Engineer: The target is the head decoration protein from Pseudomonadota.

Target sequence: MPTVFTEGMHPGEFLVSEANGRLSRDVVTLAQTSITYQSGSVLAWATDISKWVHYAESGTHGTDTAGAINYARVDASGGDKQATVIARLAEVNGAQLSFLPGTTTNGKAAAAVDLIAAPHLIAVR

Starting minibinder: DHHFELSDEELEEAMEELARLFRAHGIEMSREELEEQAYLFHRIAISKGVKSFEGFMRFLRRALQ

Backbone model:
Amino acid sequence: MPTVFTEGMHPGEFLVSEANGRLSRDVVTLAQTSITYQSGSVLAWATDISKWVHYAESGTHGTDTAGAINYARVDASGGDKQATVIARLAEVNGAQLSFLPGTTTNGKAAAAVDLIAAPHLIAVR
Amino acid sequence: DHHFELSDEELEEAMEELARLFRAHGIEMSREELEEQAYLFHRIAISKGVKSFEGFMRFLRRALQ
């Protein structure tokens, strides 16, 4: 009988291609939250706290504008965490991006528009 | 309409420009890597609505400045 083995998403599985990691990636602060940042979580810069948070299609303080994608799973329930993100010059698999529960198809499309805009230049396919 | 394509000569020119731009960032790439990068930047440029080779070369310079 075959053994079923299920793994969580590996870091960067969403990443189809990137320029060079020195250019395409940043290390940033992810704000404390009860919702784990997944590999592929779409992120936004929150101007009120100067940290990255989950993209929220109806967010405030800039959080309704996507600007980066989290690289590896991060549990920030106990406080802020440093994390590597894809910030620019990449092509990503849209089916492997993660969004907050309740994000609509329109909200996901808006994030893709944000991500391809300068200065990010991240193409979602 | 079809997106603009890169001729062999245009691909070579883009690869040369990418080599120069990456070198300015301290990054050396093989010919195979530069070709992959040329295709990556081409796909990103198309997604941004770039329509011509001249526009593509400007896109590369802005993207890697």

Analyst: Every structure and effect discussed here is computed rather than measured.

Engineer: Relative to the starting design, is the binder's F59Y variant predicted to be tighter or looser?

Analyst: Far looser. F59, on the binder's third helix, rests against target L121, and with tyrosine there is no reliable bound arrangement. The added hydroxyl may be costly to bury beside a leucine. The starting design remains the incumbent.

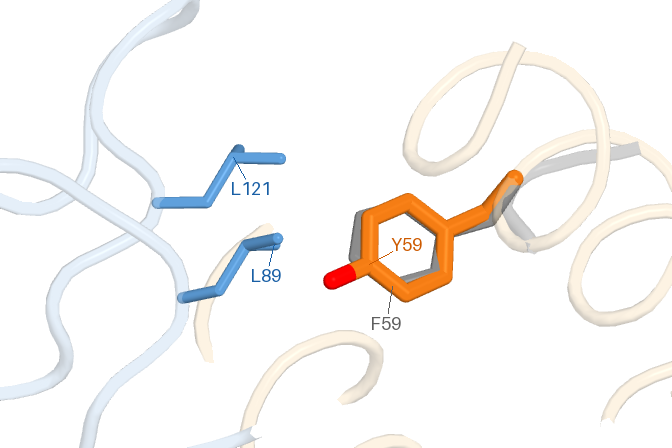
F59Y overlaid on the earlier pose near target L89 and L121, with the old side chain gray, the new one orange and target residues blue. Only one of the repeated predictions is pictured each time, with dashes for its possible hydrogen bonds; some don't hold up in repeat predictions, and the text doesn't count them.

Engineer: Might a design with F41L, S47E and F59Y bind more poorly?

Analyst: Yes, much poorer binding is expected. Binder F41 normally meets target A19 and L89, S47 meets target I116, and F59 meets target L121. The variant cannot be placed with confidence. F59Y alone could account for that, so this says little about the other mutations.

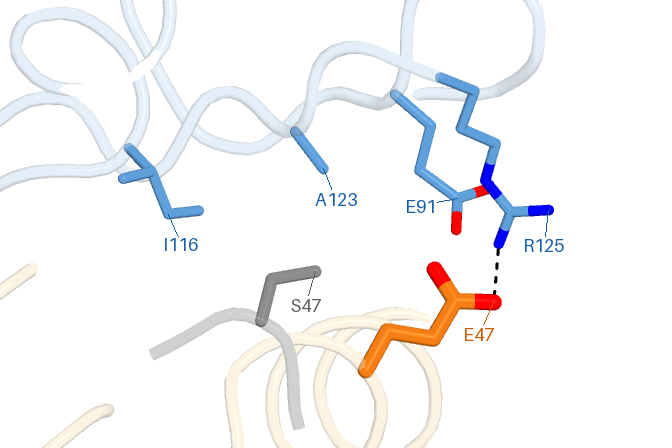
S47E with target E91, I116, A123 and R125.

Engineer: Does I44L make this a weaker binder?

Analyst: No, a stronger one is predicted, and it becomes the incumbent. On the binder's second helix, isoleucine touches target L89 and L121, while leucine keeps only L89. However, binder L40 trades target S17 for A19 and E91, and binder I27 reaches target R22, though binder Q37 loses its hydrogen bond to the target's E18 backbone. Leucine's different branching may let the helix settle more favorably.

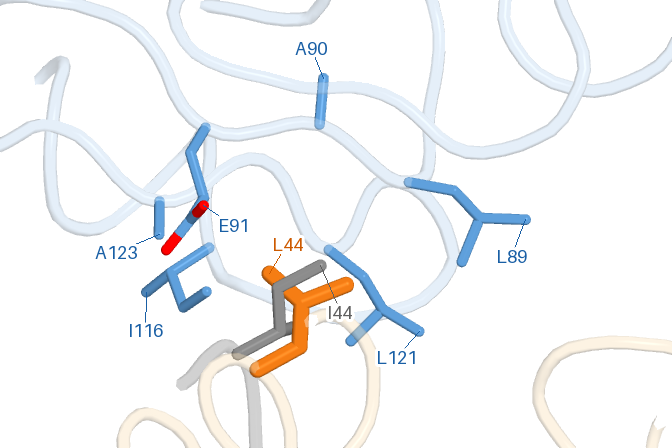
I44L among target L89, E91, I116 and L121.

Engineer: Is M29E expected to increase affinity?

Analyst: Yes, an increase is expected, and the mutation is carried forward. The methionine, in a binder loop, only grazes target N20. Glutamate forms a hydrogen bond with it, plausibly because a carboxylate is a good partner for asparagine's amide.

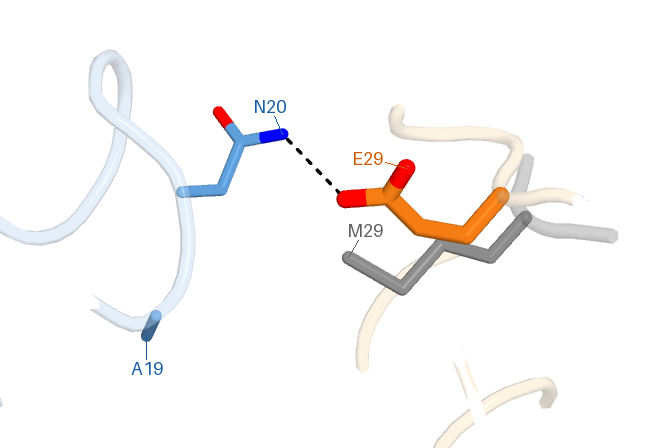
M29E beside target A19 and N20.

Engineer: Would you expect D1S, E9A and K48F together to help the binder engage?

Analyst: Yes, they should help, and all three join the incumbent. Binder positions 1 and 9 make no lasting target contact before or after. On the second helix, K48 lies against target I116 and L121, whereas F48 covers target A117, A118 and L121. A ring seems well suited to that nonpolar patch, but its contribution cannot be separated from the others.

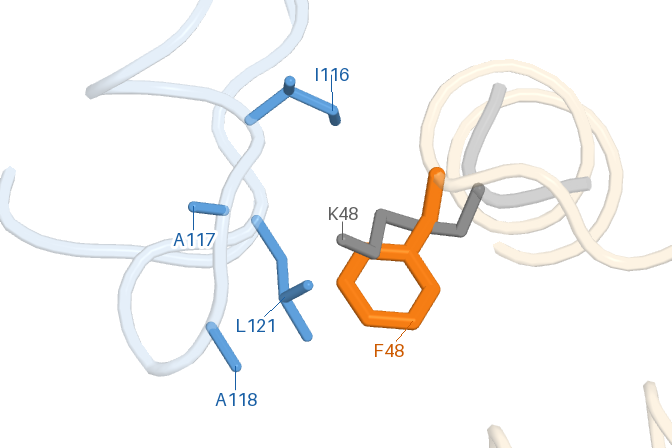
K48F with target I116, A117, A118 and L121.

Engineer: Could L44E cost the binder some of its grip?

Analyst: Yes, the predicted grip loosens sharply. Binder L44 sits against target L89, and glutamate leaves no dependable pose. Burying a charge against that leucine probably costs too much, since the carboxylate must shed its water.

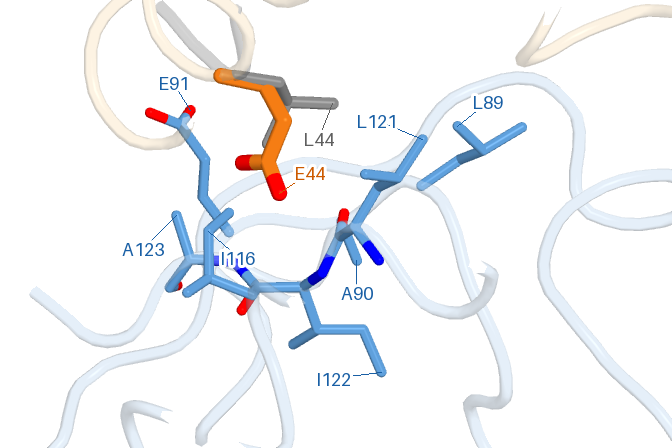
L44E overlaid on the earlier pose, near target L89, E91 and L121.

Engineer: Relative to the incumbent, is the design with F22M, H25W and S47Y tighter or looser?

Analyst: Much looser, by prediction. Both first-helix replacements still touch target L23, as binder L64 now does. Y47 keeps target I116 and adds A123, but lacks the hydrogen bond that the incumbent's S47 makes to target R125. Binder F48 also loses target A118. Tyrosine's bulk may disturb this area, though any of the mutations could be responsible.

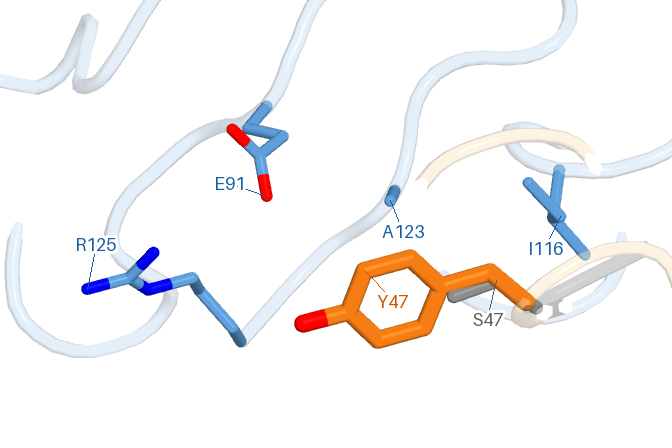
S47Y among target E91, I116, A123 and R125.

Engineer: Might the L40E variant bind more poorly?

Analyst: Yes, far poorer binding is expected. L40, on the binder's second helix, nestles against target E18, A19 and E91. With glutamate, no convincing complex emerges. A negative charge so close to those target glutamates is probably repelled.

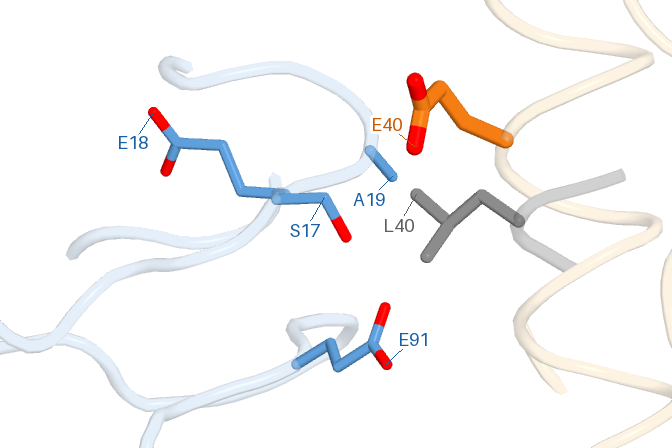
L40E beside target S17, E18, A19 and E91.

Engineer: Do L40V, F41E and L64V make this a weaker binder?

Analyst: Yes, much weaker in the prediction, with no trustworthy pose. Binder L40 and F41 share target A19, F41 also covers target L89, and L64 on the third helix only brushes target L23 and L89. Shortening the leucines while charging position 41 likely undermines that packing, though the blame cannot be divided.

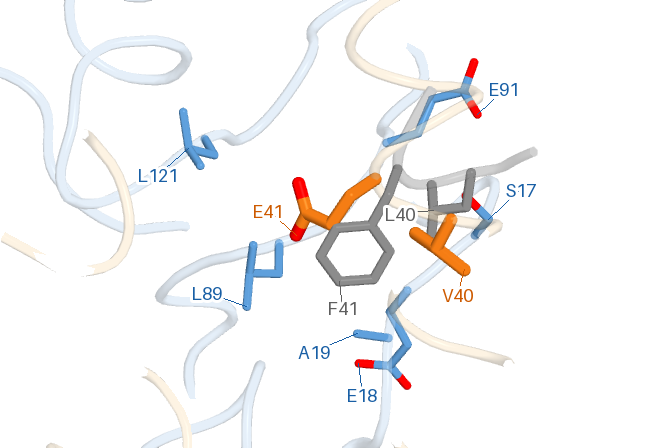
L40V and F41E with target E18, A19, L89 and E91.

Engineer: Is L40N expected to increase affinity?

Analyst: No, a large decrease is expected. Asparagine keeps target A19 and hydrogen bonds to its backbone, but gives up target E18 and E91. Some contacts appear, including a hydrogen bond from binder S47 to target E91, while binder H25, G26 and I27 lose their links to target L23, R22 and N20, respectively. Since a neutral replacement also fares badly, leucine's nonpolar bulk seems to matter.

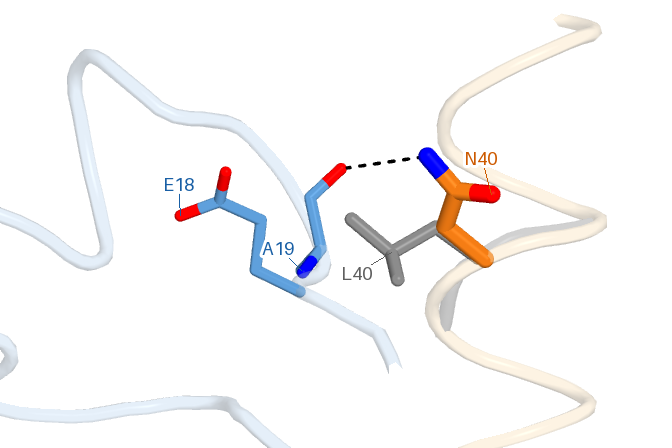
L40N near target E18 and A19, with the old binder overlaid on the new pose.

Engineer: Would you expect F41L alone to help the binder engage?

Analyst: No, it should greatly hinder engagement. On the binder's second helix, F41 spans target A19 and L89, whereas leucine loses A19 and scarcely reaches L89. Being nonpolar appears insufficient here without the ring's reach and broad face.

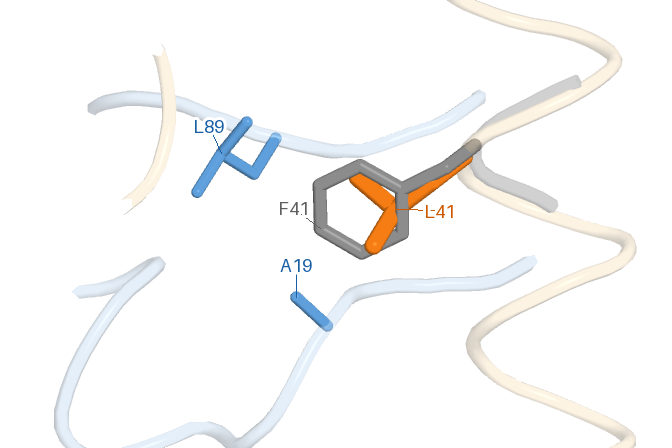
F41L beside target A19 and L89.

Engineer: Could I27W, L40N and F48W cost the binder some grip?

Analyst: Yes, the modelled grip loosens severely, and the binder's placement becomes uncertain. In the incumbent, loop residue I27 touches target N20 and L23, and F48 fits the patch around target A118. Tryptophans might crowd those sites, but L40N is already very damaging alone.

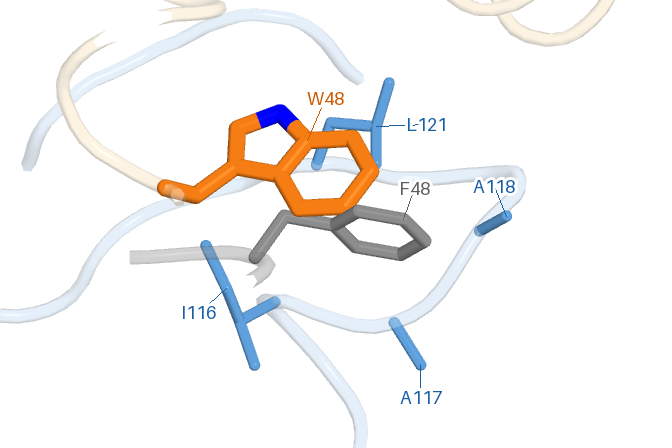
F48W with target I116, A117, A118 and L121.

Engineer: Relative to the incumbent, is the L44N variant tighter or looser?

Analyst: It is predicted to be far looser. Replacing the leucine that meets target L89 again leaves no credible pose. Asparagine is uncharged and of similar size, which suggests that this site rejects polarity even without a charge.

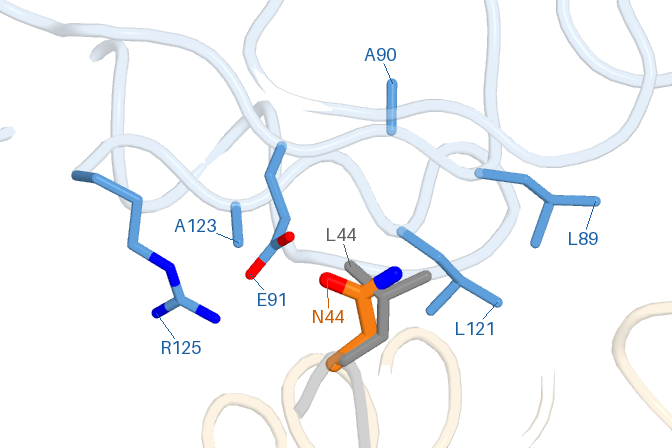
L44N overlaid on the earlier pose, near target L89, E91, L121 and A123.

Engineer: Might the Q37M variant bind more poorly?

Analyst: Yes, poorer binding is expected. At this second-helix position, glutamine and methionine both lie against target A19, so the contacts do not explain the decline.

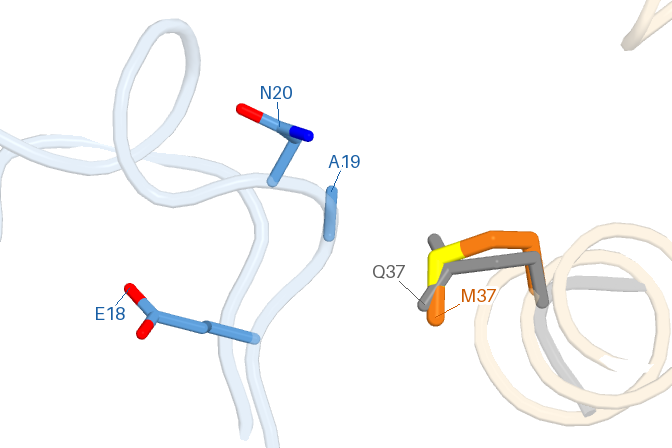
Q37M beside target E18, A19 and N20.

Engineer: Do L44F, F48V and F59V make this a weaker binder?

Analyst: Yes, a far weaker one is predicted, with no well-defined complex. Binder L44 meets target L89, and both F48 and F59 lean on target L121. The valines may leave gaps while the new ring crowds position 44, but these effects are not isolated.

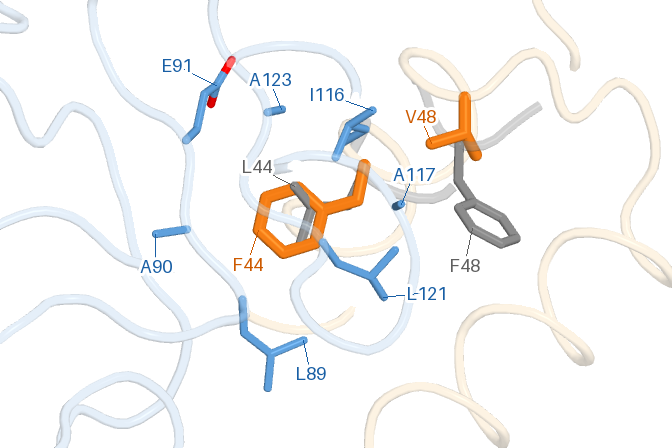
L44F and F48V among target L89, I116, A117 and L121.

Engineer: Are I27M, Q37E and F41N expected to increase affinity?

Analyst: No, a steep decrease is expected, and the pose is unresolved. Binder I27 ordinarily contacts target N20 and L23, while Q37 and F41 both contact target A19. Losing the ring is a plausible cause given F41L, though the other mutations may contribute.

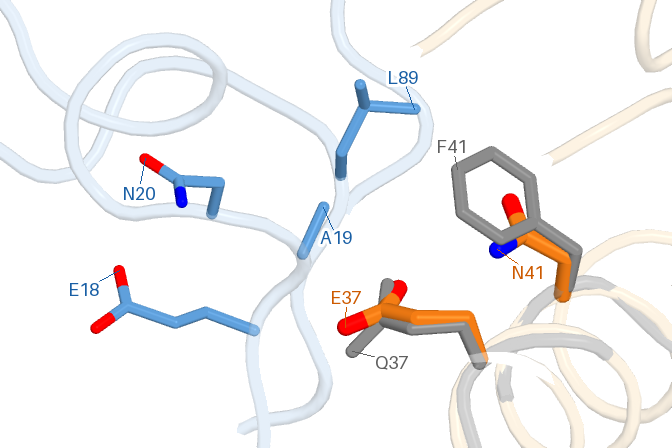
Q37E and F41N overlaid on the earlier pose, near target E18, A19, N20 and L89.

Engineer: Would you expect F41D, S47T and F48W to help the binder engage?

Analyst: No, they should hinder it badly, and no reliable placement is found. Aspartate puts a charge where binder F41 covers target A19 and L89, which is the likeliest problem. The design also alters the serine bonded to target R125 and enlarges the ring beside target L121, with unknown individual effects.

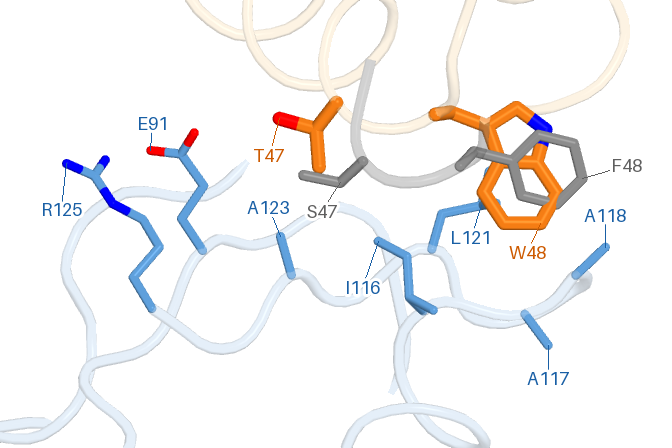
F48W and S47T with target I116, A118, L121 and R125.

Engineer: Could R43K, S47V and F48L cost the binder some grip?

Analyst: Yes, the computed grip loosens greatly. On the second helix, K43 preserves arginine's salt bridge to target E91 and stays near the like-charged target R125. V47 keeps target I116 but has no hydroxyl to bond with R125. L48 touches target I116 in place of A117, A118 and L121, and binder L40 loses target E91. The contacts point toward positions 47 and 48, without clearing R43K.

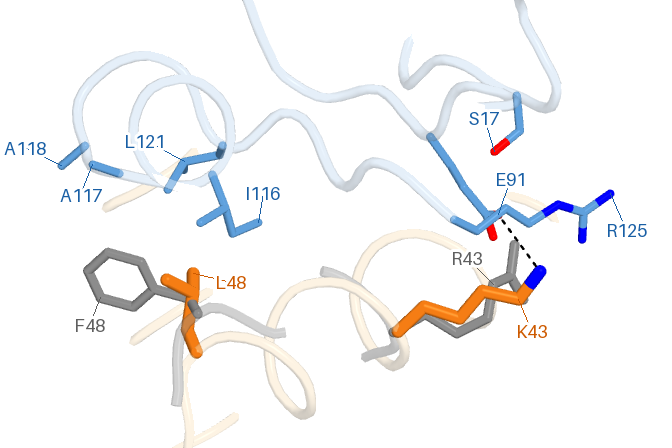
F48L and R43K among target E91, I116, A117, A118, L121 and R125.

Engineer: Which design is best overall?

Analyst: The incumbent carrying D1S, E9A, M29E, I44L and K48F. It is predicted to bind far better than the start, with a confidently modelled interface.

Its sequence: SHHFELSDAELEEAMEELARLFRAHGIEESREELEEQAYLFHRLAISFGVKSFEGFMRFLRRALQ

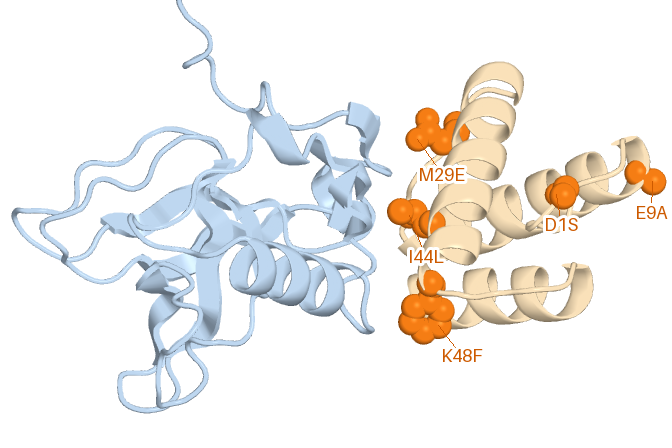
The whole final complex, with the target pale blue, the binder pale orange and side chains that differ from the start as orange spheres.

Engineer: What does this target want from a binder?

Analyst: The predictions favor a closely fitted nonpolar face on the binder's second helix. That means leucine at 40 against target E18, A19 and E91, phenylalanine at 41 across target A19 and L89, and leucine at 44 on target L89. Phenylalanines at 48 and 59 cover the area around target L121, although the evidence for 48 comes only from combined mutations.

Around that face, they favor glutamate at binder position 29 for target N20, and glutamine over methionine at 37. The best design also pairs its R43 with target E91 and its S47 with target R125. Its F22, H25 and I27 gather around target L23, and its G26 backbone bonds to target R22, though none of these supporting positions is changed in isolation.

The predictions argue against polar or charged side chains at binder positions 40 and 44, a smaller side chain at 41, and an added hydroxyl at 59. A new hydrogen bond appears most useful where little packing is given up to make it.